# Reshaping a nanobody's interface with an AlpA family regulator

The starting design was a nanobody (VHH) set against a largely helical surface of an AlpA family transcriptional regulator from Alphaproteobacteria. Every structure and outcome described here was predicted by computation, and none was measured.

Target sequence: MATNIPLEHRLISKPQLMELLSWSESSIDRRLREDLDFPRPVRLGPHTVRWRLADVLDFIDSLPLAEEEWR

Starting nanobody: QVQLVESGGGLVQPGGSLRLSCAASGFTFSNHIMTWVRQAPGKGPEWIAVIIRNGATLRTDSTKGRFTISRDNAKNTLYLQMTSLKPEDTALYYCAKYNRYSSPLDDGYRGPGTQVTVSS

Computed backbone of the complex, before any changes:
């Protein structure tokens, strides 16, 4: 039977993404529209999109720390 | 260098509970994404859970909510609380620091592991 998918290939749903980021659905949808660096979802079917967990973790890891200022 | 040491494994009967611990040193623990990964004999590695810097977590569906990852940044310690253990949970459990360019099982990013054996 199917084995566990490695972390770098694991796909997550939008609700799981919302949980990891502590963001609303509207915040995610806005980032998808407005930020080319936000992870792009993969399409599994006509009504089903998912994110690669590794892409999401890389995005989280790239966010500036609180003490950094935008210039 | 990253140093991680797991503990808390052992032999337990089905339905039992264990709490695994992982002591971290050699890096700023609180700034990093941490994971638990397990590997049963003859099987590929299986990630269990991930916890990010702000404490949010994601768990694999295969454990059906029986395992909870947590961290204590003041003690540089990662935990895995396991409940309702089943024979299929028998494996070597690794604590790992997430790294975007390497497998969590690469020696530089994981501990030696702690054995969990579930048998009646």
């Amino acid at each position: 039977m199917a084995t566990n998918i490695p972390l770098e290939h694991r796909l997550i749903s939008k609700p799981q993404l919302m949980e990891l980021l502590s963001w609303s659905e509207s915040s995610i949808d806005r980032r998808l529209r407005e930020d080319l660096d936000f992870p792009r979802p993969v399409r599994l079917g006509p009504h089903t999109v998912r994110w690669r967990l590794a892409d999401v973790l890389d995005f989280i890891d790239s966010l500036p720390l609180a003490e950094e200022e935008w210039r | 260098q990253v140093q991680l040491v797991e503990s808390g494994g052992g032999l337990v009967q089905p339905g039992g509970s264990l709490r695994l611990s992982c002591a971290a040193s050699g890096f700023t623990f609180s700034n990093h994404i941490m994971t638990w990964v397990r590997q049963a004999p003859g099987k590929g590695p299986e990630w269990i859970a991930v916890i990010i810097r702000n404490g949010a977590t994601l768990r694999t569906d295969s454990t059906k909510g029986r395992f909870t990852i947590s961290r204590d940044n003041a003690k540089n310690t990662l935990y895995l609380q396991m409940t309702s253990l089943k024979p299929e949970d028998t494996a070597l459990y690794y604590c790992a620091k997430y790294n975007r360019y390497s497998s969590p099982l690469d020696d530089g990013y994981r501990g030696p592991g702690t054995q969990v054996t579930v048998s009646s």

Residues are numbered sequentially along each chain, not by an antibody scheme. The binder's Ile33 in CDR1, Trp47 in the framework, and Val50, Ile52, Ala56 and Leu58 in CDR2 covered a hydrophobic patch that included target Leu20, Leu53, Leu57 and Ile60. Around it, binder Asp61 formed a salt bridge with target Arg10, while Tyr98 and Arg100 in CDR3 engaged target Asp58. Each design was compared with its parent, the best design up to that point.

## CDR3 and CDR2 along the target's helices

The first mutation was Tyr98→Val, at a CDR3 tyrosine that lay against target Leu57 and hydrogen-bonded to target Asp58. The modelled interface held about level. Valine only grazed target Ile5, the binder shifted, and Arg100 lost its salt bridge to target Asp58. The contacts did not explain why these losses cost so little.

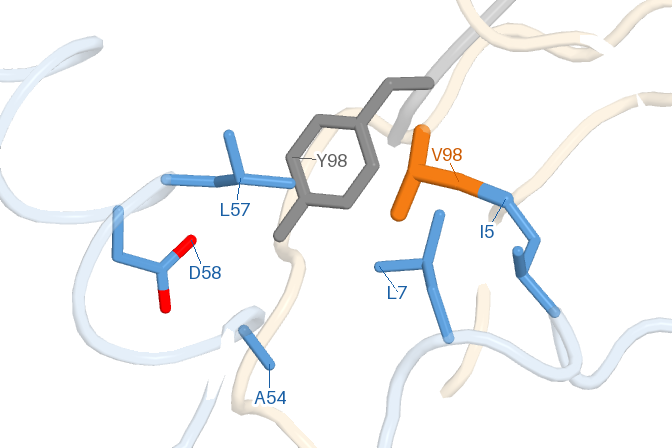
Tyr98→Val, with the old side chain in gray, the new one in orange, and target residues including Ile5, Leu57 and Asp58 in blue. Each close-up shows one of several predicted models, with close polar atoms joined by dashes; the discussion ignores those that don't recur across predictions.

Ala56→Phe enlarged a CDR2 residue that rested on target Leu20. The modelled interface deteriorated, and the binder could no longer be placed reliably. A site that suited a methyl group probably lacked room for an aromatic ring.

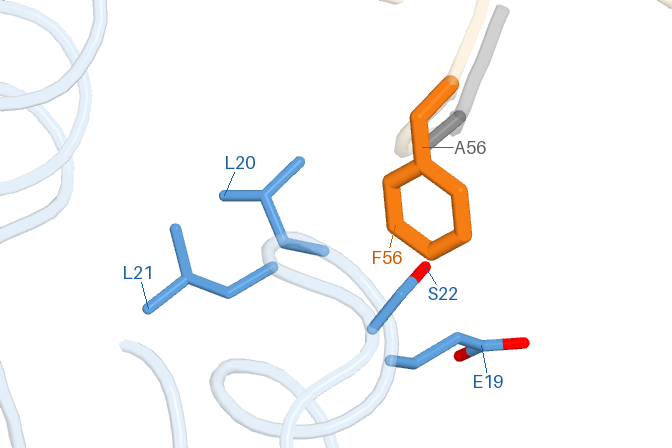
Ala56→Phe beside target Glu19, Leu20, Leu21 and Ser22.

Binder Arg53 hydrogen-bonded to the backbone of target Ile60 and leaned on target Leu65. With Arg53→Leu, the modelled interface was neither better nor worse. The new leucine merely brushed Leu65, suggesting that the arginine's hydrogen bond brought little net benefit.

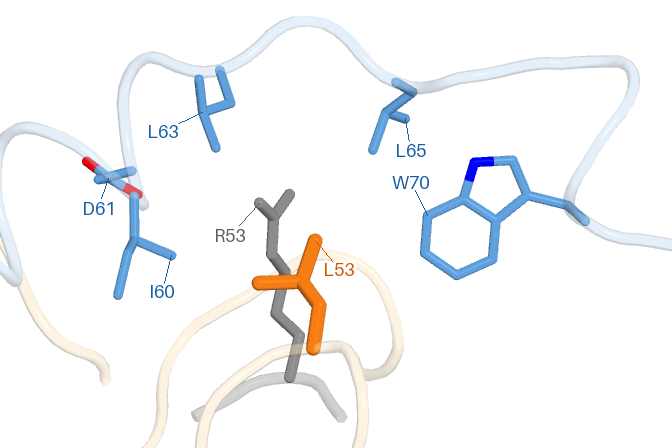
Arg53→Leu near target Ile60, Asp61 and Leu65.

Asn54→His altered a CDR2 residue in glancing contact with target Leu20 and Ser22. This design matched its parent. Histidine found no lasting partner, and although binder Arg53 gained contacts with target Asp61, binder Ile52 came away from target Leu20.

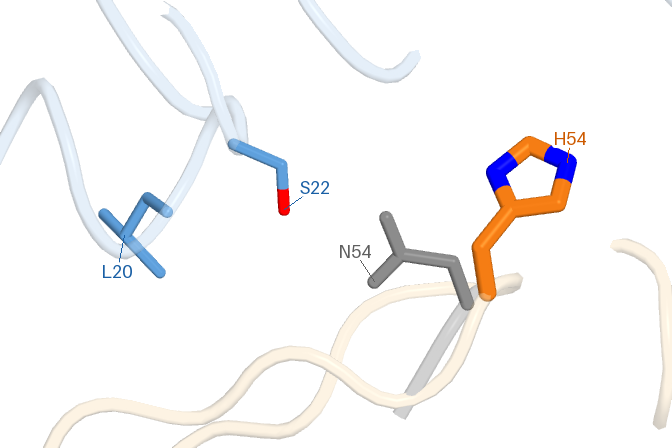
Asn54→His with target Leu20 and Ser22.

Arg53→Gln, also made in the starting design, replaced the arginine that reached target Ile60 and Leu65. The modelled interface improved, and this design became the parent. Glutamine touched target Ile60, Asp61 and Leu65 only lightly, so contacts did not account for the gain. Since leucine had also removed the charge without benefit, the site may have preferred a side chain that was both neutral and polar.

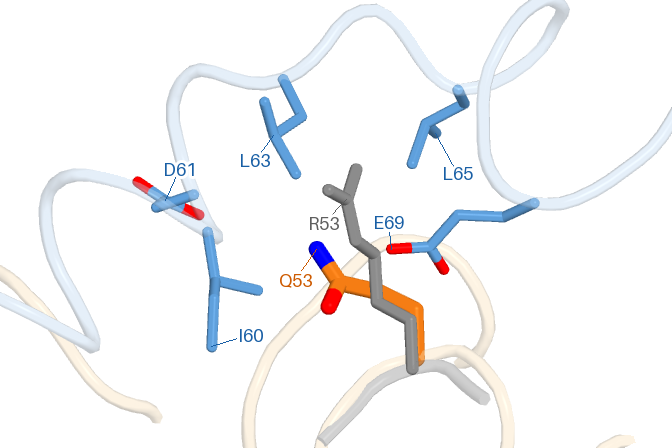
Arg53→Gln near target Ile60, Asp61 and Leu65.

## The CDR3 loop and the hydrophobic patch

Asp107→Glu lengthened an acidic CDR3 residue that had no regular contact with the target. The modelled interface fared much as before. Glutamate also stayed clear, while binder Tyr98 traded a contact with target Leu7 for one with target Asp61.

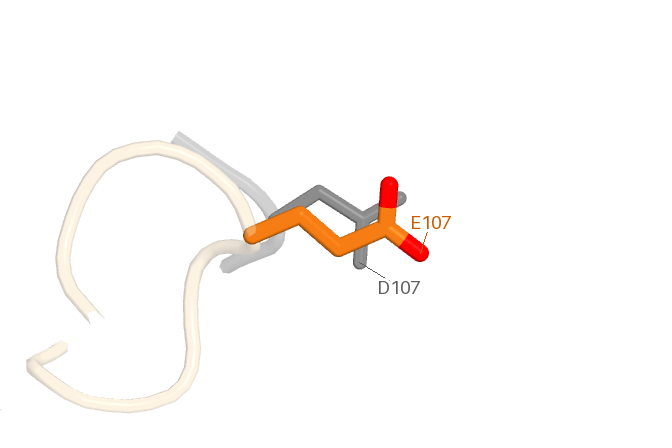
Asp107→Glu, with no target residue near enough to show.

Ser102→Thr added a methyl group at another CDR3 position without a settled partner. It made no appreciable difference. Threonine remained unengaged, though the backbone of binder Arg59 picked up a hydrogen bond to target Arg10.

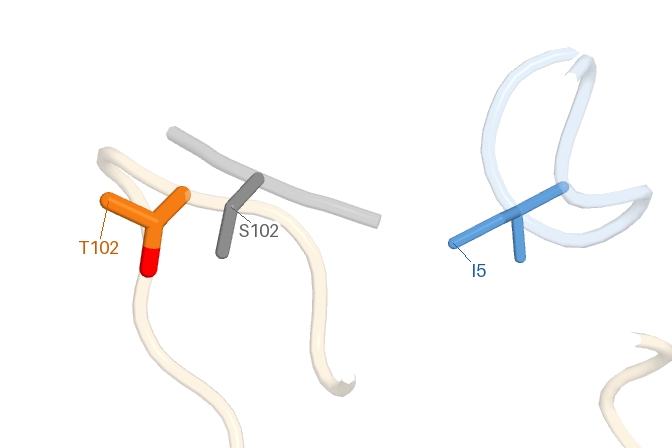
Ser102→Thr with target Ile5.

In CDR1, Ile33→Trp changed a residue nestled against target Leu57, Ile60 and Asp61. The modelled interface deteriorated sharply, leaving no dependable arrangement of the two proteins. Isoleucine had fitted closely against this helix, and the much larger indole probably could not be accommodated.

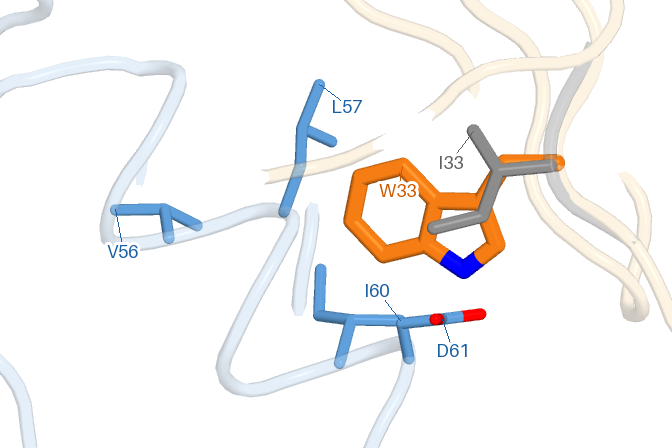
Ile33→Trp laid onto the parent's pose, with target Val56, Leu57, Ile60 and Asp61.

Arg100→His exchanged the CDR3 arginine that formed a salt bridge with target Asp58. On balance, the modelled interface was unchanged in quality. Histidine hydrogen-bonded to Asp58, its backbone bonded to target Asp61, and both it and binder Tyr98 lay against these two aspartates. The new contacts plausibly made up for the lost charge pair.

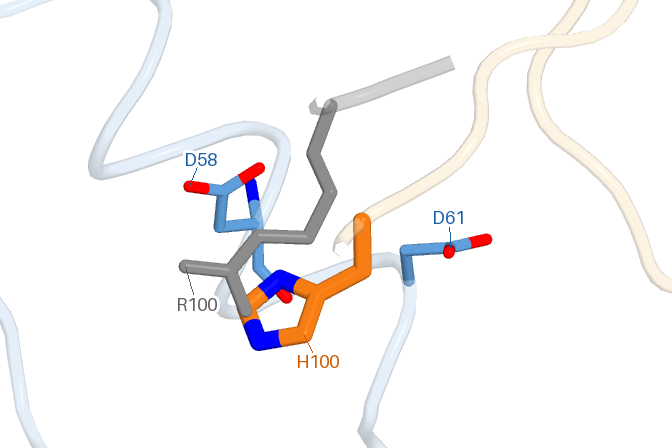
Arg100→His facing target Asp58 and Asp61.

Binder Ser103 just reached target Asn4, and the next design carried Ser103→Thr. The result was on a par with the parent. The binder moved and threonine kept no consistent contact, so the touch on Asn4 seemed dispensable.

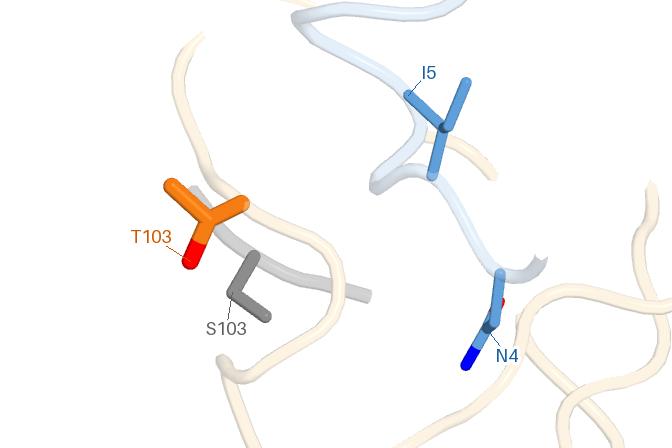
Ser103→Thr near target Asn4 and Ile5.

Ile52→Leu moved the branch point of a CDR2 side chain that, in this parent, sat against target Ile60. The modelled interface deteriorated, and no trustworthy pose emerged. These isomers have the same size and similar hydrophobicity, which pointed to shape as the cause: leucine branches one carbon farther from the backbone.

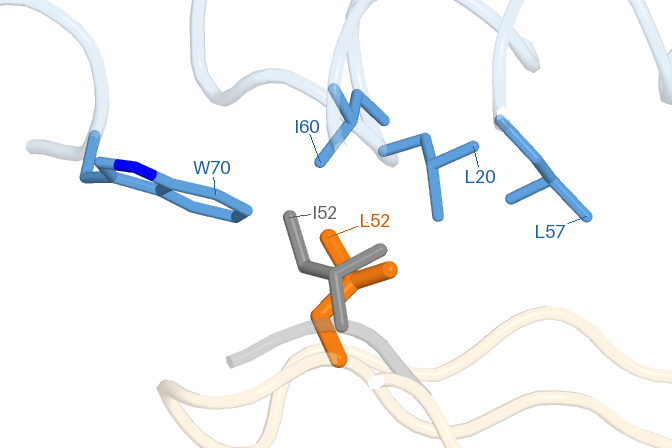
Ile52→Leu among target Leu20, Leu57, Ile60 and Trp70.

Ser102→Val put a hydrophobic group in place of the unengaged CDR3 serine. The modelled interface neither improved nor deteriorated. Valine made no stable contact either. Elsewhere, gains such as a salt bridge from binder Arg100 to target Asp55 came with losses such as the contact between binder Ile33 and target Ile60.

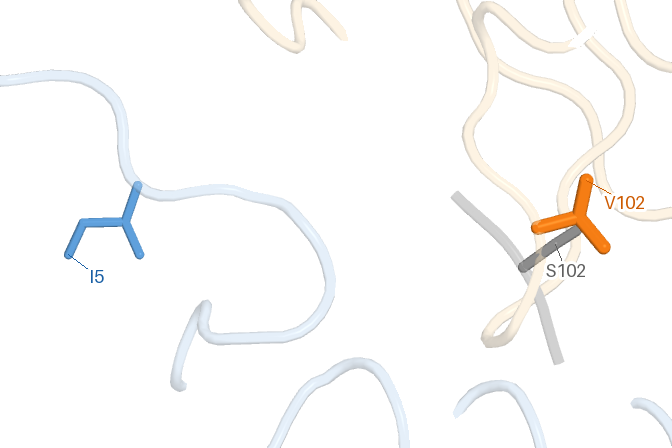
Ser102→Val with target Ile5.

## The edges near target Arg10, Leu65 and Asn4

Leu58→Gln introduced an amide where the CDR2 leucine met target Ile12, Gln16 and Leu53. The modelled interface improved, and the mutation joined Arg53→Gln in a new parent. In a shifted pose, Gln58 hydrogen-bonded to target Arg10 while lying against target Leu20 and Leu53. Binder Asp61 regained the salt bridge to Arg10 seen in the starting design, and binder Arg100 swapped its salt bridge with target Asp58 for a backbone hydrogen bond to target Asp61. Glutamine probably suited this border between hydrophobic and charged surface, because its methylene groups can pack while its tip forms hydrogen bonds.

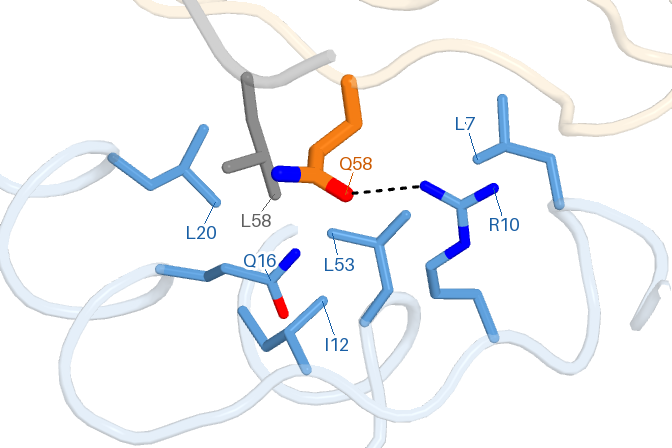
Leu58→Gln with target Arg10, Ile12, Gln16, Leu20 and Leu53.

Asn31→Asp placed a negative charge on a CDR1 residue that rested against target Leu65. The modelled interface deteriorated. Aspartate did not keep that contact, and binder Arg100 lost its backbone-mediated hydrogen bonds with target Asp61. A carboxylate is costly to strip of water and was probably a poor neighbour for leucine.

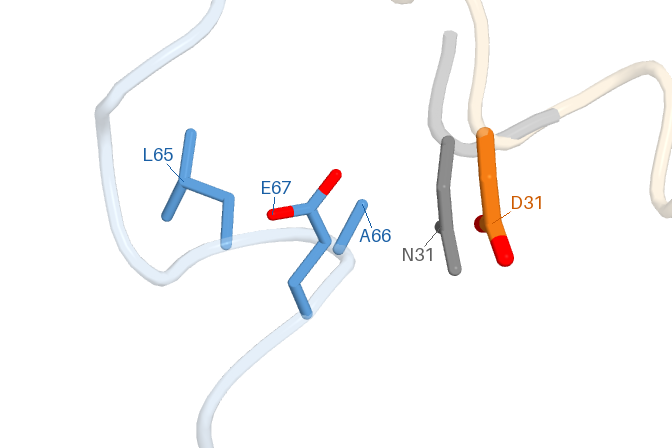
Asn31→Asp beside target Leu65, Ala66 and Glu67.

Pro104→Ile replaced a CDR3 proline that had no persistent contact with the target. The modelled interface came out about even. Isoleucine likewise stayed off the surface, although the pose moved and binder Tyr98 settled against target Asp58.

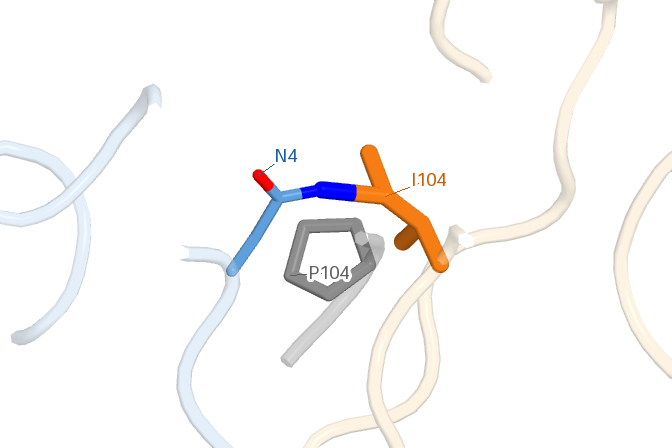
Pro104→Ile near target Asn4.

## CDR2 over target Leu20

Ile52→Val trimmed one carbon from the binder residue that now spanned target Leu20 and Ile60. The modelled interface improved greatly, and the mutation was carried forward. Valine kept the Leu20 contact, while binder Asn54 gained a hydrogen bond to the backbone of target Glu19 and binder Ala56 came to rest on the same glutamate. Unlike leucine, valine retains isoleucine's branching next to the backbone, and its smaller size may have let the loop sit closer to the target.

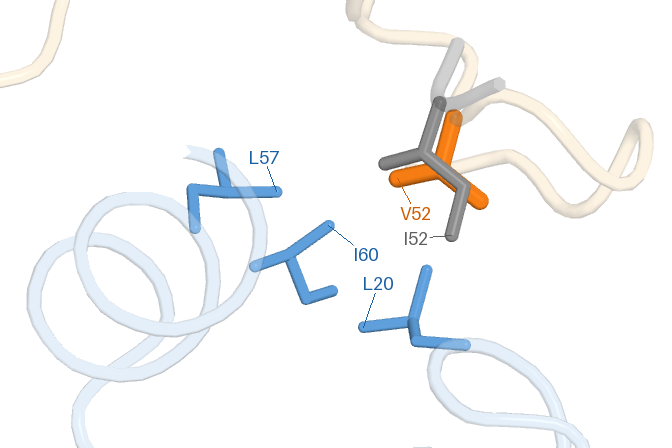
Ile52→Val with target Leu20, Leu57 and Ile60.

Val52→Trp then substituted an indole for the valine lying on target Leu20. The modelled interface deteriorated severely, and the prediction gave no credible placement for the binder. Together with the leucine and valine results, this suggested a tight space suited to a compact, β-branched side chain.

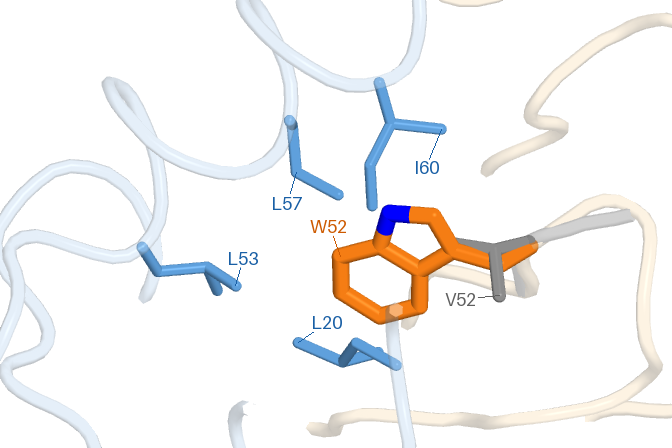
Val52→Trp laid onto the parent's pose, with target Leu20, Leu53, Leu57 and Ile60.

## The whole interface

The best design combined Ile52→Val, Arg53→Gln and Leu58→Gln. Its interface was confidently predicted and, as modelled, far better than that of the starting design.

Final nanobody: QVQLVESGGGLVQPGGSLRLSCAASGFTFSNHIMTWVRQAPGKGPEWIAVIVQNGATQRTDSTKGRFTISRDNAKNTLYLQMTSLKPEDTALYYCAKYNRYSSPLDDGYRGPGTQVTVSS

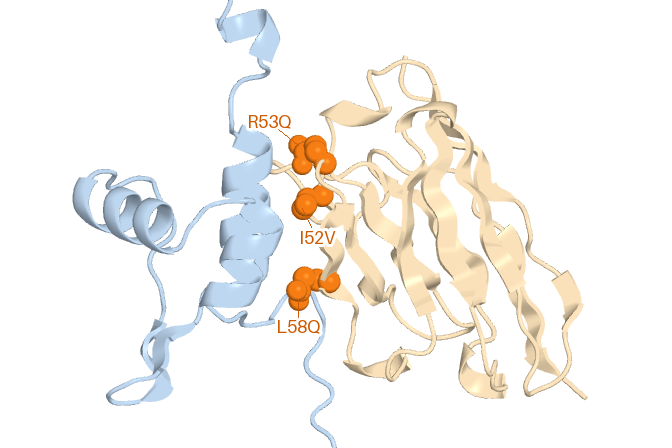
The final complex, with the target in pale blue, the binder in pale orange, and the side chains that differ from the start as orange spheres.

The predictions favored a closely fitted hydrophobic centre, with binder Ile33, Trp47, Val50 and Tyr98 gathered around target Leu57, and the small Val52 and Ala56 over target Leu20. Polar residues held the rim. Binder Gln58, Asp61 and the backbone of Arg59 engaged target Arg10, binder Asn54 hydrogen-bonded to target Ser22 and the nearby backbone, and binder Arg100 paired with target Asp61. Glutamine was the preferred residue among those tried at binder positions 53 and 58, whereas CDR3 tolerated every mutation tested without benefiting from any.

The predictions disfavored large aromatics at binder positions 33, 52 and 56, leucine at 52, and aspartate at 31. What they favored against this target was compact side chains at those central positions, bordered by neutral polar ones.